# Mutating a nanobody against an HPt domain

The target is a histidine-containing phosphotransfer (HPt) domain protein from Glaciimonas: MNQANSYIYIDPLVLFNATGGDIESFRSLSHTFLEIAPPMFERLKTAILVGDAKLIGREIHSFRGTTALVGAIQLTSSLVELEQLVQDQGVSYLAQHIGKLWLLFCLVTQEVKDSIMYFQGDLG

The starting binder is a nanobody of 116 residues: EVQLVESGGGLVQAGGSLGLSCSASGLTLSSGINGWYRQAPGKQREFVARILNDGSTNYADTVKGRFTISRDNAKNTVYLQMNSLKPEDTAVYYCSSFTKSFKEYWGQGTLVTVSS

The two are predicted to dock like this:
């Protein structure tokens, strides 16, 4: 039985299918995610700590577009919920969510790295 | 400096059990995500198990129900208990730690051989 790697926090087929099944494009975009996503998370964290509702909204939209590309459903859903929380309750209660977002993002990052190795194919 | 050191690897018969441990120095395991990966000869390294900073766990489907990851925060050590071992579990097992600053640390690996 051929078993694929278990992915709990991403779905690498989302990005792979978006590239038309092109392994080189998949690897390139996955590497780009690993390069650009950490600064995006840091900008969102900073916006939350500053309490700037407008900036938070812009950073959520930017970040969740990026997380959706790698099929990170849990993280993307948490960002959508955070956006609703800003609208419903304002910015004062957002800082307590940073820890969970960080944890989900770390797990997503770890699995994106794993997927690059898996989609390189067997070396031998 | 950071070091992760695995131990407990060896030769075991199919159906048997083996416990691996990973001791850390230079970092606190409980502040990050700790895991076990394995690499069989001629194959890519694959995820086995992870334990999060809140103690919750994830497992690859191929080991679920047979392997258990745990952590002793006082000893700064993460463990992998492997039960019902199969020849396809034969691999070098690596301990990992993924920190809050997105930095990864790996041990040197410990060989587990499961004979039929």
């Amino acid at each position: 039985m051929n078993q694929a790697n278990s992915y709990i926090y991403i779905d690498p087929l989302v990005l792979f299918n978006a590239t038309g099944g092109d392994i080189e494009s998949f690897r390139s975009l996955s590497h780009t995610f690993l390069e650009i996503a950490p600064p995006m998370f840091e900008r969102l964290k900073t916006a939350i700590l500053v309490g700037d509702a407008k900036l938070i909204g812009r950073e959520i939209h930017s970040f969740r577009g990026t997380t959706a590309l790698v099929g990170a459903i849990q993280l993307t859903s948490s960002l959508v919920e955070l956006e609703q929380l800003v609208q419903d309750q304002g910015v004062s209660y957002l800082a307590q969510h940073i820890g969970k977002l960080w944890l989900l993002f770390c797990l997503v990052t770890q699995e994106v790295k794993d997927s690059i190795m898996y989609f390189q194919g067997d070396l031998g | 400096e950071v070091q992760l050191v695995e131990s407990g690897g060896g030769l075991v018969q199919a159906g048997g059990s083996l416990g691996l441990s990973c001791s850390a120095s230079g970092l606190t395991l409980s502040s990050g995500i700790n895991g076990w990966y394995r690499q069989a000869p001629g194959k890519q390294r694959e995820f086995v198990a992870r334990i999060l900073n809140d103690g919750s766990t994830n497992y690859a489907d191929t080991v679920k129900g047979r392997f258990t990851i745990s952590r002793d925060n006082a000893k700064n050590t993460v463990y992998l208990q492997m039960n019902s071992l199969k020849p396809e579990d034969t691999a070098v097992y690596y301990c990992s730690s993924f920190t809050k600053s997105f930095k990864e640390y790996w041990g040197q690996g410990t060989l587990v051989t499961v004979s039929s």

The site is mostly helical, running from target W102 to Y118, with contributions from P38 and an N-terminal loop containing I8 and Y9. It has a largely nonpolar stretch around W102, L103, C106 and L107, followed by the charged E111, K113 and D114. Residues are numbered sequentially along each chain, not by an antibody scheme. Nothing here is measured: all structures and effects on binding come from a model.

Round 1. The mutations are S31R and I33G, both in CDR1. Binder S31 only grazes target W102, while I33 rests against target L103, C106 and L107. Predicted binding is weaker, and the starting sequence remains the working design. The model cannot place the variant reliably. Glycine probably leaves the nonpolar patch uncovered, although the arginine may also contribute.

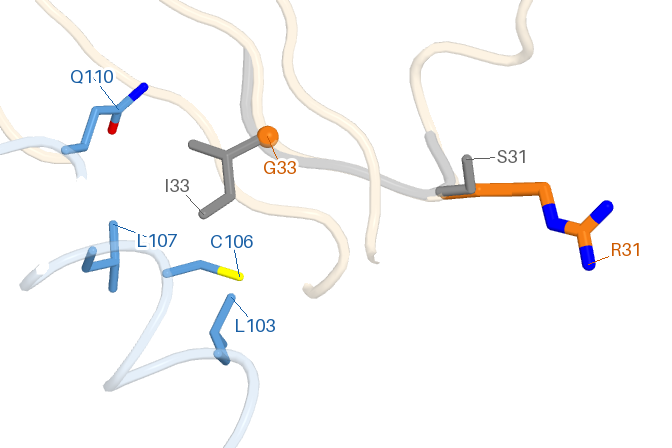
Binder I33G and S31R, overlaid on the earlier pose near target L103, C106 and L107, with old side chains gray, new ones orange and target residues blue. Here and below, any dashes link polar atoms that lie close in one sampled model; the discussion ignores those that don't recur across predictions.

Round 2. S31N is paired with K100L in CDR3, where the lysine lies against target W102 and hydrogen-bonds to it through the backbone. The calculation favors this pair, and both mutations enter the working design. Binder N31 makes no lasting contact, whereas L100 touches target W102 and C106. Leucine plausibly suits this nonpolar surface better than a charged side chain, though its effect is not isolated.

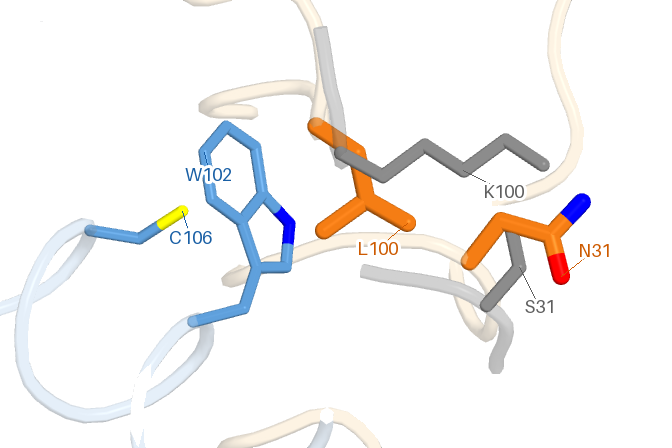
Binder K100L and S31N, with target W102 and C106.

Round 3. Next come D54Y in CDR2 and F102D in CDR3. Binder D54 just brushes target L103, and F102 nestles among target P38, W102, F105, C106 and T109. The variant is much less likely to bind, by the model, and is dropped. No dependable pose emerges. Replacing a well-surrounded aromatic ring with a carboxylate probably costs both hydrophobic contact and favorable hydration.

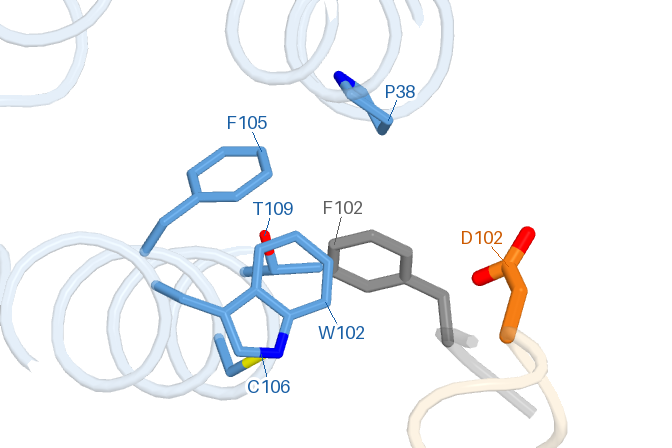
Binder F102D, overlaid on the earlier pose among target P38, W102, F105, C106 and T109.

Round 4. N58R in CDR2 accompanies F98T in CDR3. Binder N58 touches target I8 and Y9, hydrogen-bonding to the latter, and F98 lies across target C106, T109 and K113. The pair is predicted to be severely damaging, so the working design stands. The variant's placement is uncertain. Threonine may be too short to replace the ring, and arginine may fit the target loop poorly.

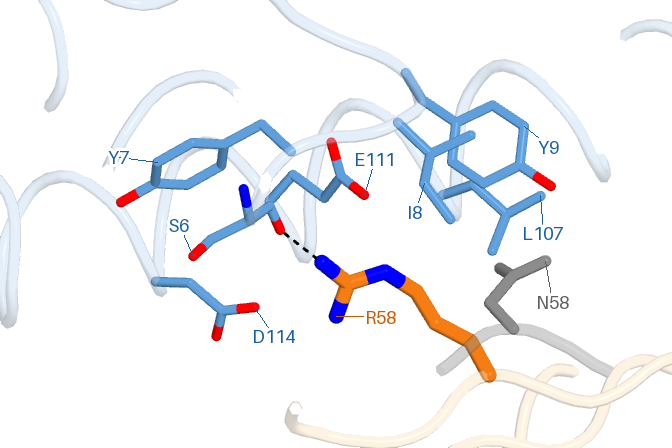
Binder N58R, with nearby target residues including I8, Y9, E111 and D114.

Round 5. D54Y is now combined with E104K in CDR3. Binder D54 has only its marginal contact with target L103, while E104 forms a salt bridge with target K113. The calculation strongly disfavors the variant, and neither mutation is kept. With no reliable pose, the cause is open. Charge reversal could turn attraction to K113 into repulsion, but D54Y is also shared with round 3.

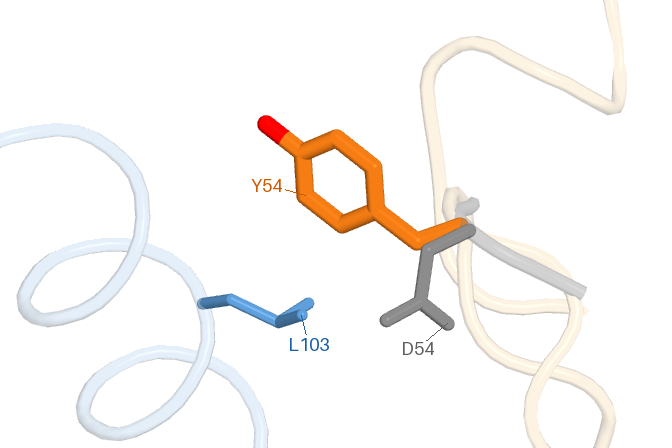
Binder D54Y, overlaid on the earlier pose beside target L103.

Round 6. The mutations are N53R in CDR2 and L100F. Binder N53 scarcely reaches target L103, and L100 sits against target W102 and C106. Predicted binding weakens, leaving the working design unchanged. The model settles on no clear arrangement. The ring may fit less well than leucine, or arginine may be unwelcome beside a nonpolar residue.

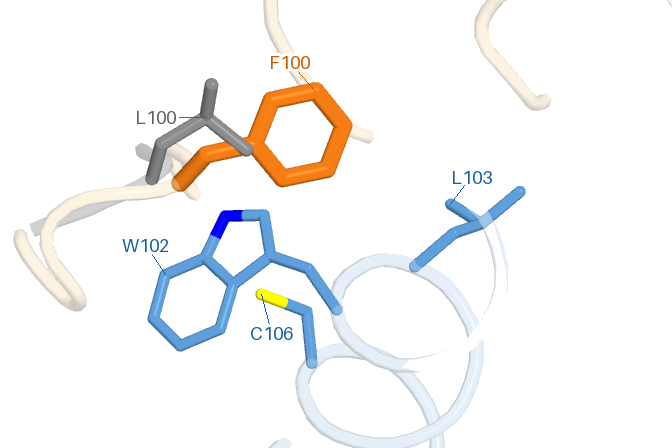
Binder L100F, with target W102, L103 and C106.

Round 7. This round makes N58E and F98Y. Binder N58 meets target I8 and Y9, with a hydrogen bond to Y9, and F98 covers target C106, T109 and K113. Predicted binding is much stronger, and both mutations are carried forward. Binder E58 preserves the asparagine's contacts. Y98 lies along target T109, Q110 and K113 and adds a hydrogen bond to T109, while binder L100 loses its packing against target W102. Tyrosine plausibly suits this partly polar surface by offering both a ring and a hydroxyl, but the gain belongs to the pair.

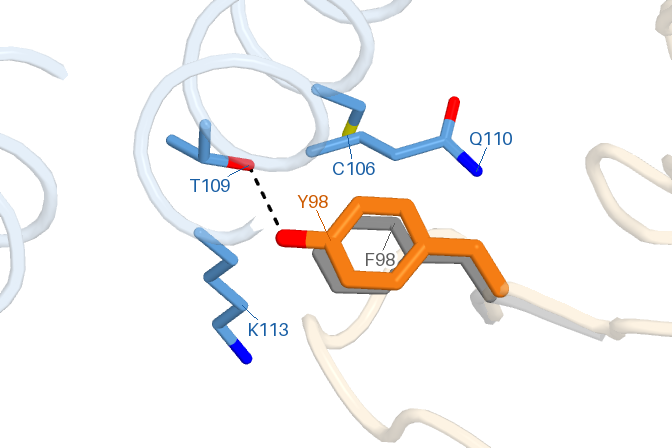
Binder F98Y, with target C106, T109, Q110 and K113.

Round 8. I33P is tested with Y98Q. Binder I33 leans on target L103 and L107, and Y98 contacts target T109, Q110 and K113, hydrogen-bonding to T109. By the model, this variant is far less likely to bind, and it is set aside. Its pose is unresolved. Glutamine can form hydrogen bonds but lacks a broad ring face, and proline may distort CDR1.

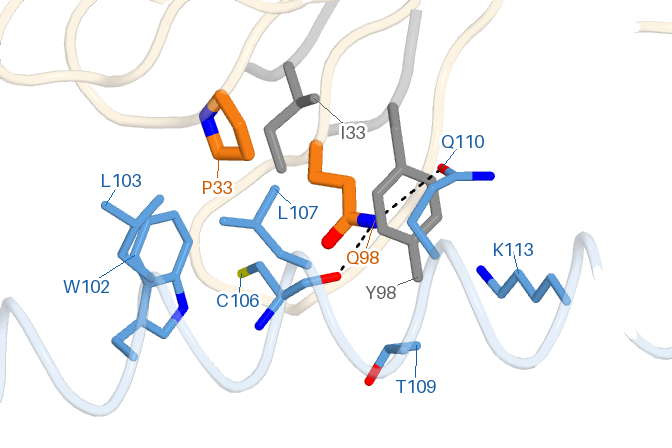
Binder I33P and Y98Q, with target residues including L103, L107, T109 and K113.

Round 9. Y98D and L100N both alter CDR3. Binder Y98 spans target T109, Q110 and K113, while L100 touches target C106 and makes a backbone hydrogen bond to target W102. The pair is heavily disfavored by the calculation and discarded. No trustworthy complex results. Two small polar side chains probably cannot replace the lost packing, even with a positive target lysine near the aspartate.

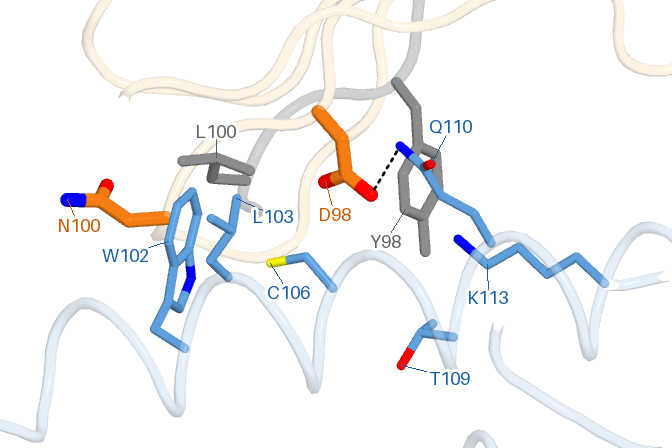
Binder Y98D and L100N, with target residues including W102, C106, T109 and K113.

Round 10. Here the mutations are I33F and Y98K. Binder I33 contacts target L103 and L107, and Y98 hydrogen-bonds to target T109 while resting on Q110 and K113. Predicted binding is far weaker, so the working design holds. The model cannot position the variant with confidence. Lysine removes the ring and may repel target K113, while phenylalanine could crowd the space that isoleucine fills.

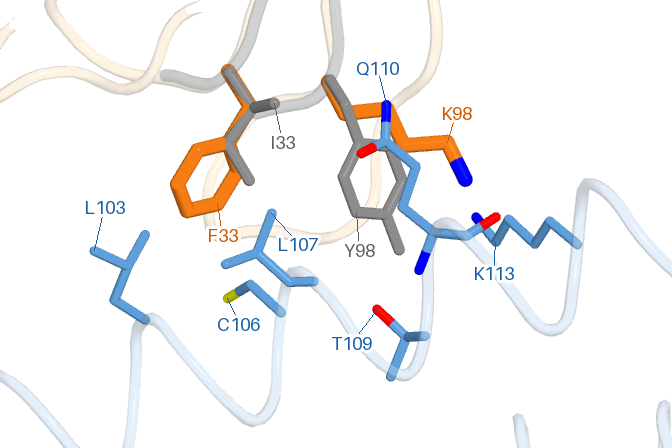
Binder Y98K and I33F, overlaid on the earlier pose near target L103, L107, T109 and K113.

Round 11. K103E and E104S change neighboring CDR3 positions. Binder K103 has no persistent target contact, and E104, in the current pose, sits near the like-charged target D114. The pair is predicted to be advantageous and joins the working design. Binder E103 also stays clear of the target, S104 lightly touches target K113, and binder framework residue W106 gains contact with target M117. Relief of charge repulsion is a reasonable explanation, although K103E could act indirectly.

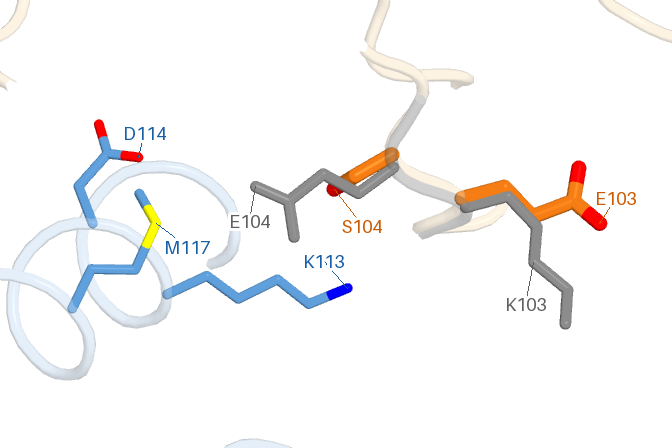
Binder E104S and K103E, with target K113, D114 and M117.

Round 12. L52V in CDR2 comes with L100I. Binder L52 rests on target L107, and L100 touches target C106 with a backbone hydrogen bond to target W102. The model rates the variant much less likely to bind, and both leucines stay. V52 now meets target L103, and I100 touches target W102 without the hydrogen bond or the C106 contact. Binder I33 and R50 gain contacts with target C106 and L107, respectively, but binder F47 loses a backbone hydrogen bond to target N5, and F102 loses target W102. Branching next to the backbone may shift the whole fit, even though both replacements are hydrophobic.

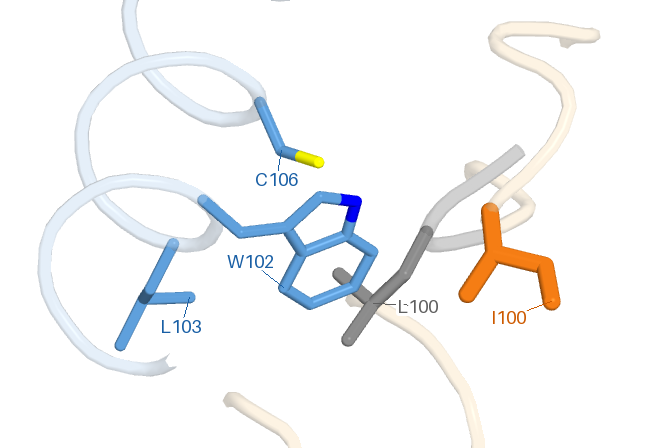
Binder L100I, with target W102, L103 and C106.

Round 13. I33Y is paired with N53I. Binder I33 lies against target L103 and L107, while N53 is at the fringe of L103. These mutations are predicted to be very damaging and are not retained. There is no reliable pose to inspect. Tyrosine may be too bulky, as suspected for phenylalanine in round 10, but N53I could share responsibility.

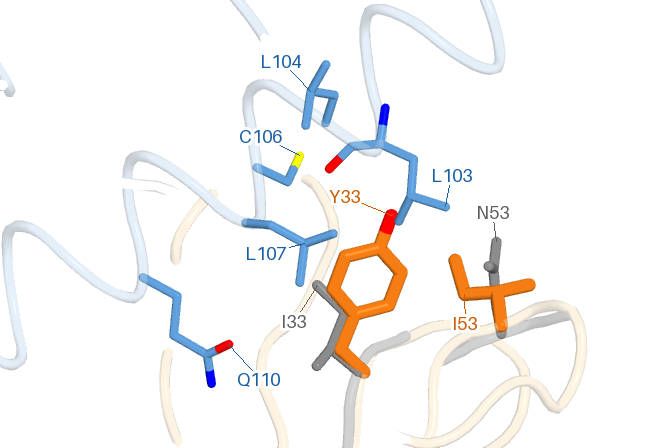
Binder I33Y and N53I, overlaid on the earlier pose near target L103, C106 and L107.

Round 14. L100F is tried with S104E. Binder L100 contacts target C106 and hydrogen-bonds through its backbone to target W102, and S104 grazes target K113. The calculation disfavors the pair, and the working design is unchanged. F100 keeps the hydrogen bond and touches target W102, L103 and C106, while E104 again approaches target D114. Binder R50 gains contact with target L107, but binder F47, F102 and W106 lose their links to target N5, W102 and M117, respectively. Renewed repulsion and displaced neighbors may outweigh the ring's broader contact.

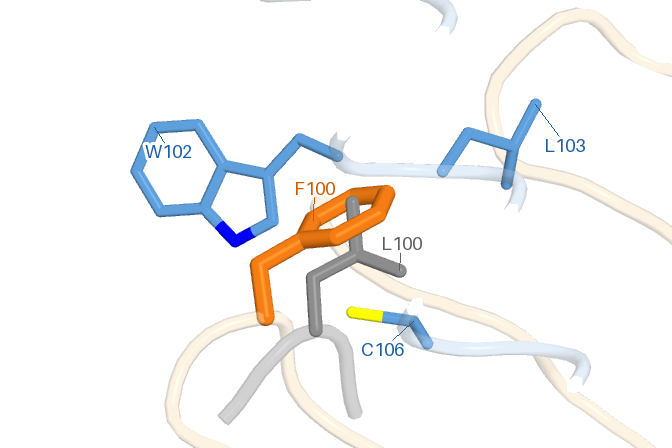
Binder L100F, shown beside target W102, L103 and C106.

Round 15. The mutations are L52P and F102G. Binder L52 touches target L107, while F102 sits among target P38, W102, F105, C106 and T109 and makes a backbone hydrogen bond to target K113. Predicted binding falls sharply, and the variant is dropped. Its orientation is undetermined. Glycine presumably leaves the ring's pocket empty, and proline may strain CDR2.

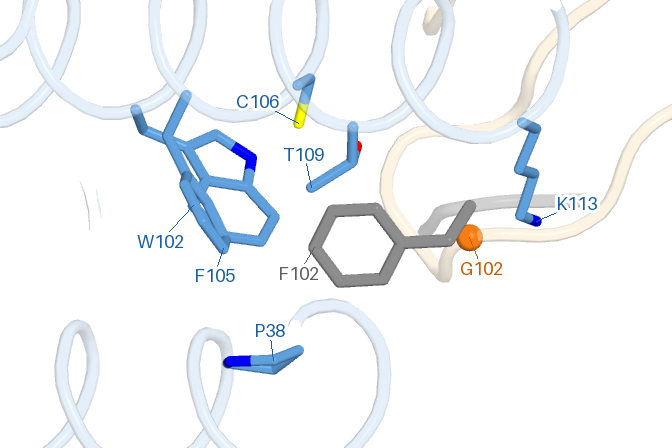
Binder F102G, with target P38, W102, F105, C106, T109 and K113.

Round 16. F102N is combined with S104P. Binder F102 occupies its pocket around target P38, W102 and F105, and S104 has only faint contact with target K113. The variant is strongly disfavored by the calculation, so the working design stays. The model finds no convincing pose. Asparagine is probably too small and polar for the pocket, and proline may disturb the neighboring backbone.

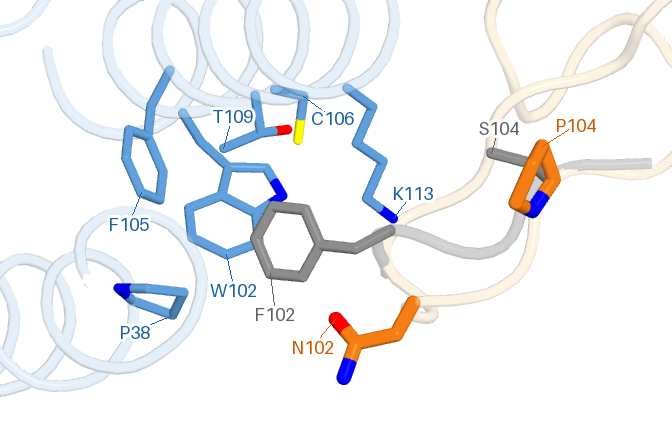
Binder F102N and S104P, overlaid on the earlier pose near target W102, F105, T109 and K113.

The best design overall comes from round 11 and carries S31N, N58E, F98Y, K100L, K103E and E104S. Its interface is modeled with confidence, and its predicted binding is far stronger than that of the start.

Its sequence is: EVQLVESGGGLVQAGGSLGLSCSASGLTLSNGINGWYRQAPGKQREFVARILNDGSTEYADTVKGRFTISRDNAKNTVYLQMNSLKPEDTAVYYCSSYTLSFESYWGQGTLVTVSS

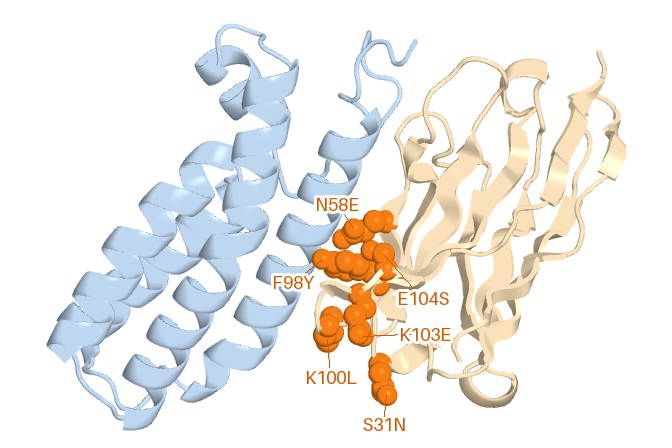
The final complex, with the target pale blue, the binder pale orange and side chains that differ from the start as orange spheres.

The predictions favor a binder that covers the target's nonpolar helical face with well-fitted side chains. That means phenylalanine at binder 102 among target P38, W102 and F105, leucine at 100 against target C106, and I33 and L52 over target L103 and L107. At binder 98, they favor tyrosine, with its ring along the helix and a hydrogen bond to target T109.

Around this core, the favored design is more polar. Binder E58 hydrogen-bonds to target Y9, R50 to target Q110 and Y37 to target D114, and R50 also forms a salt bridge with target E111. A small, neutral serine at binder 104 accompanies contact between binder W106 and target M117. Binder R50, Y37 and W106 are never varied, so their importance is inferred from structure alone.

The calculations argue against losing the rings at binder 98 and 102, putting glycine, proline or aromatics at 33, swapping the leucines at 52 and 100 for similar hydrophobes, and placing an acid close to target D114. Because every round changes two residues, these preferences are best supported where several rounds agree.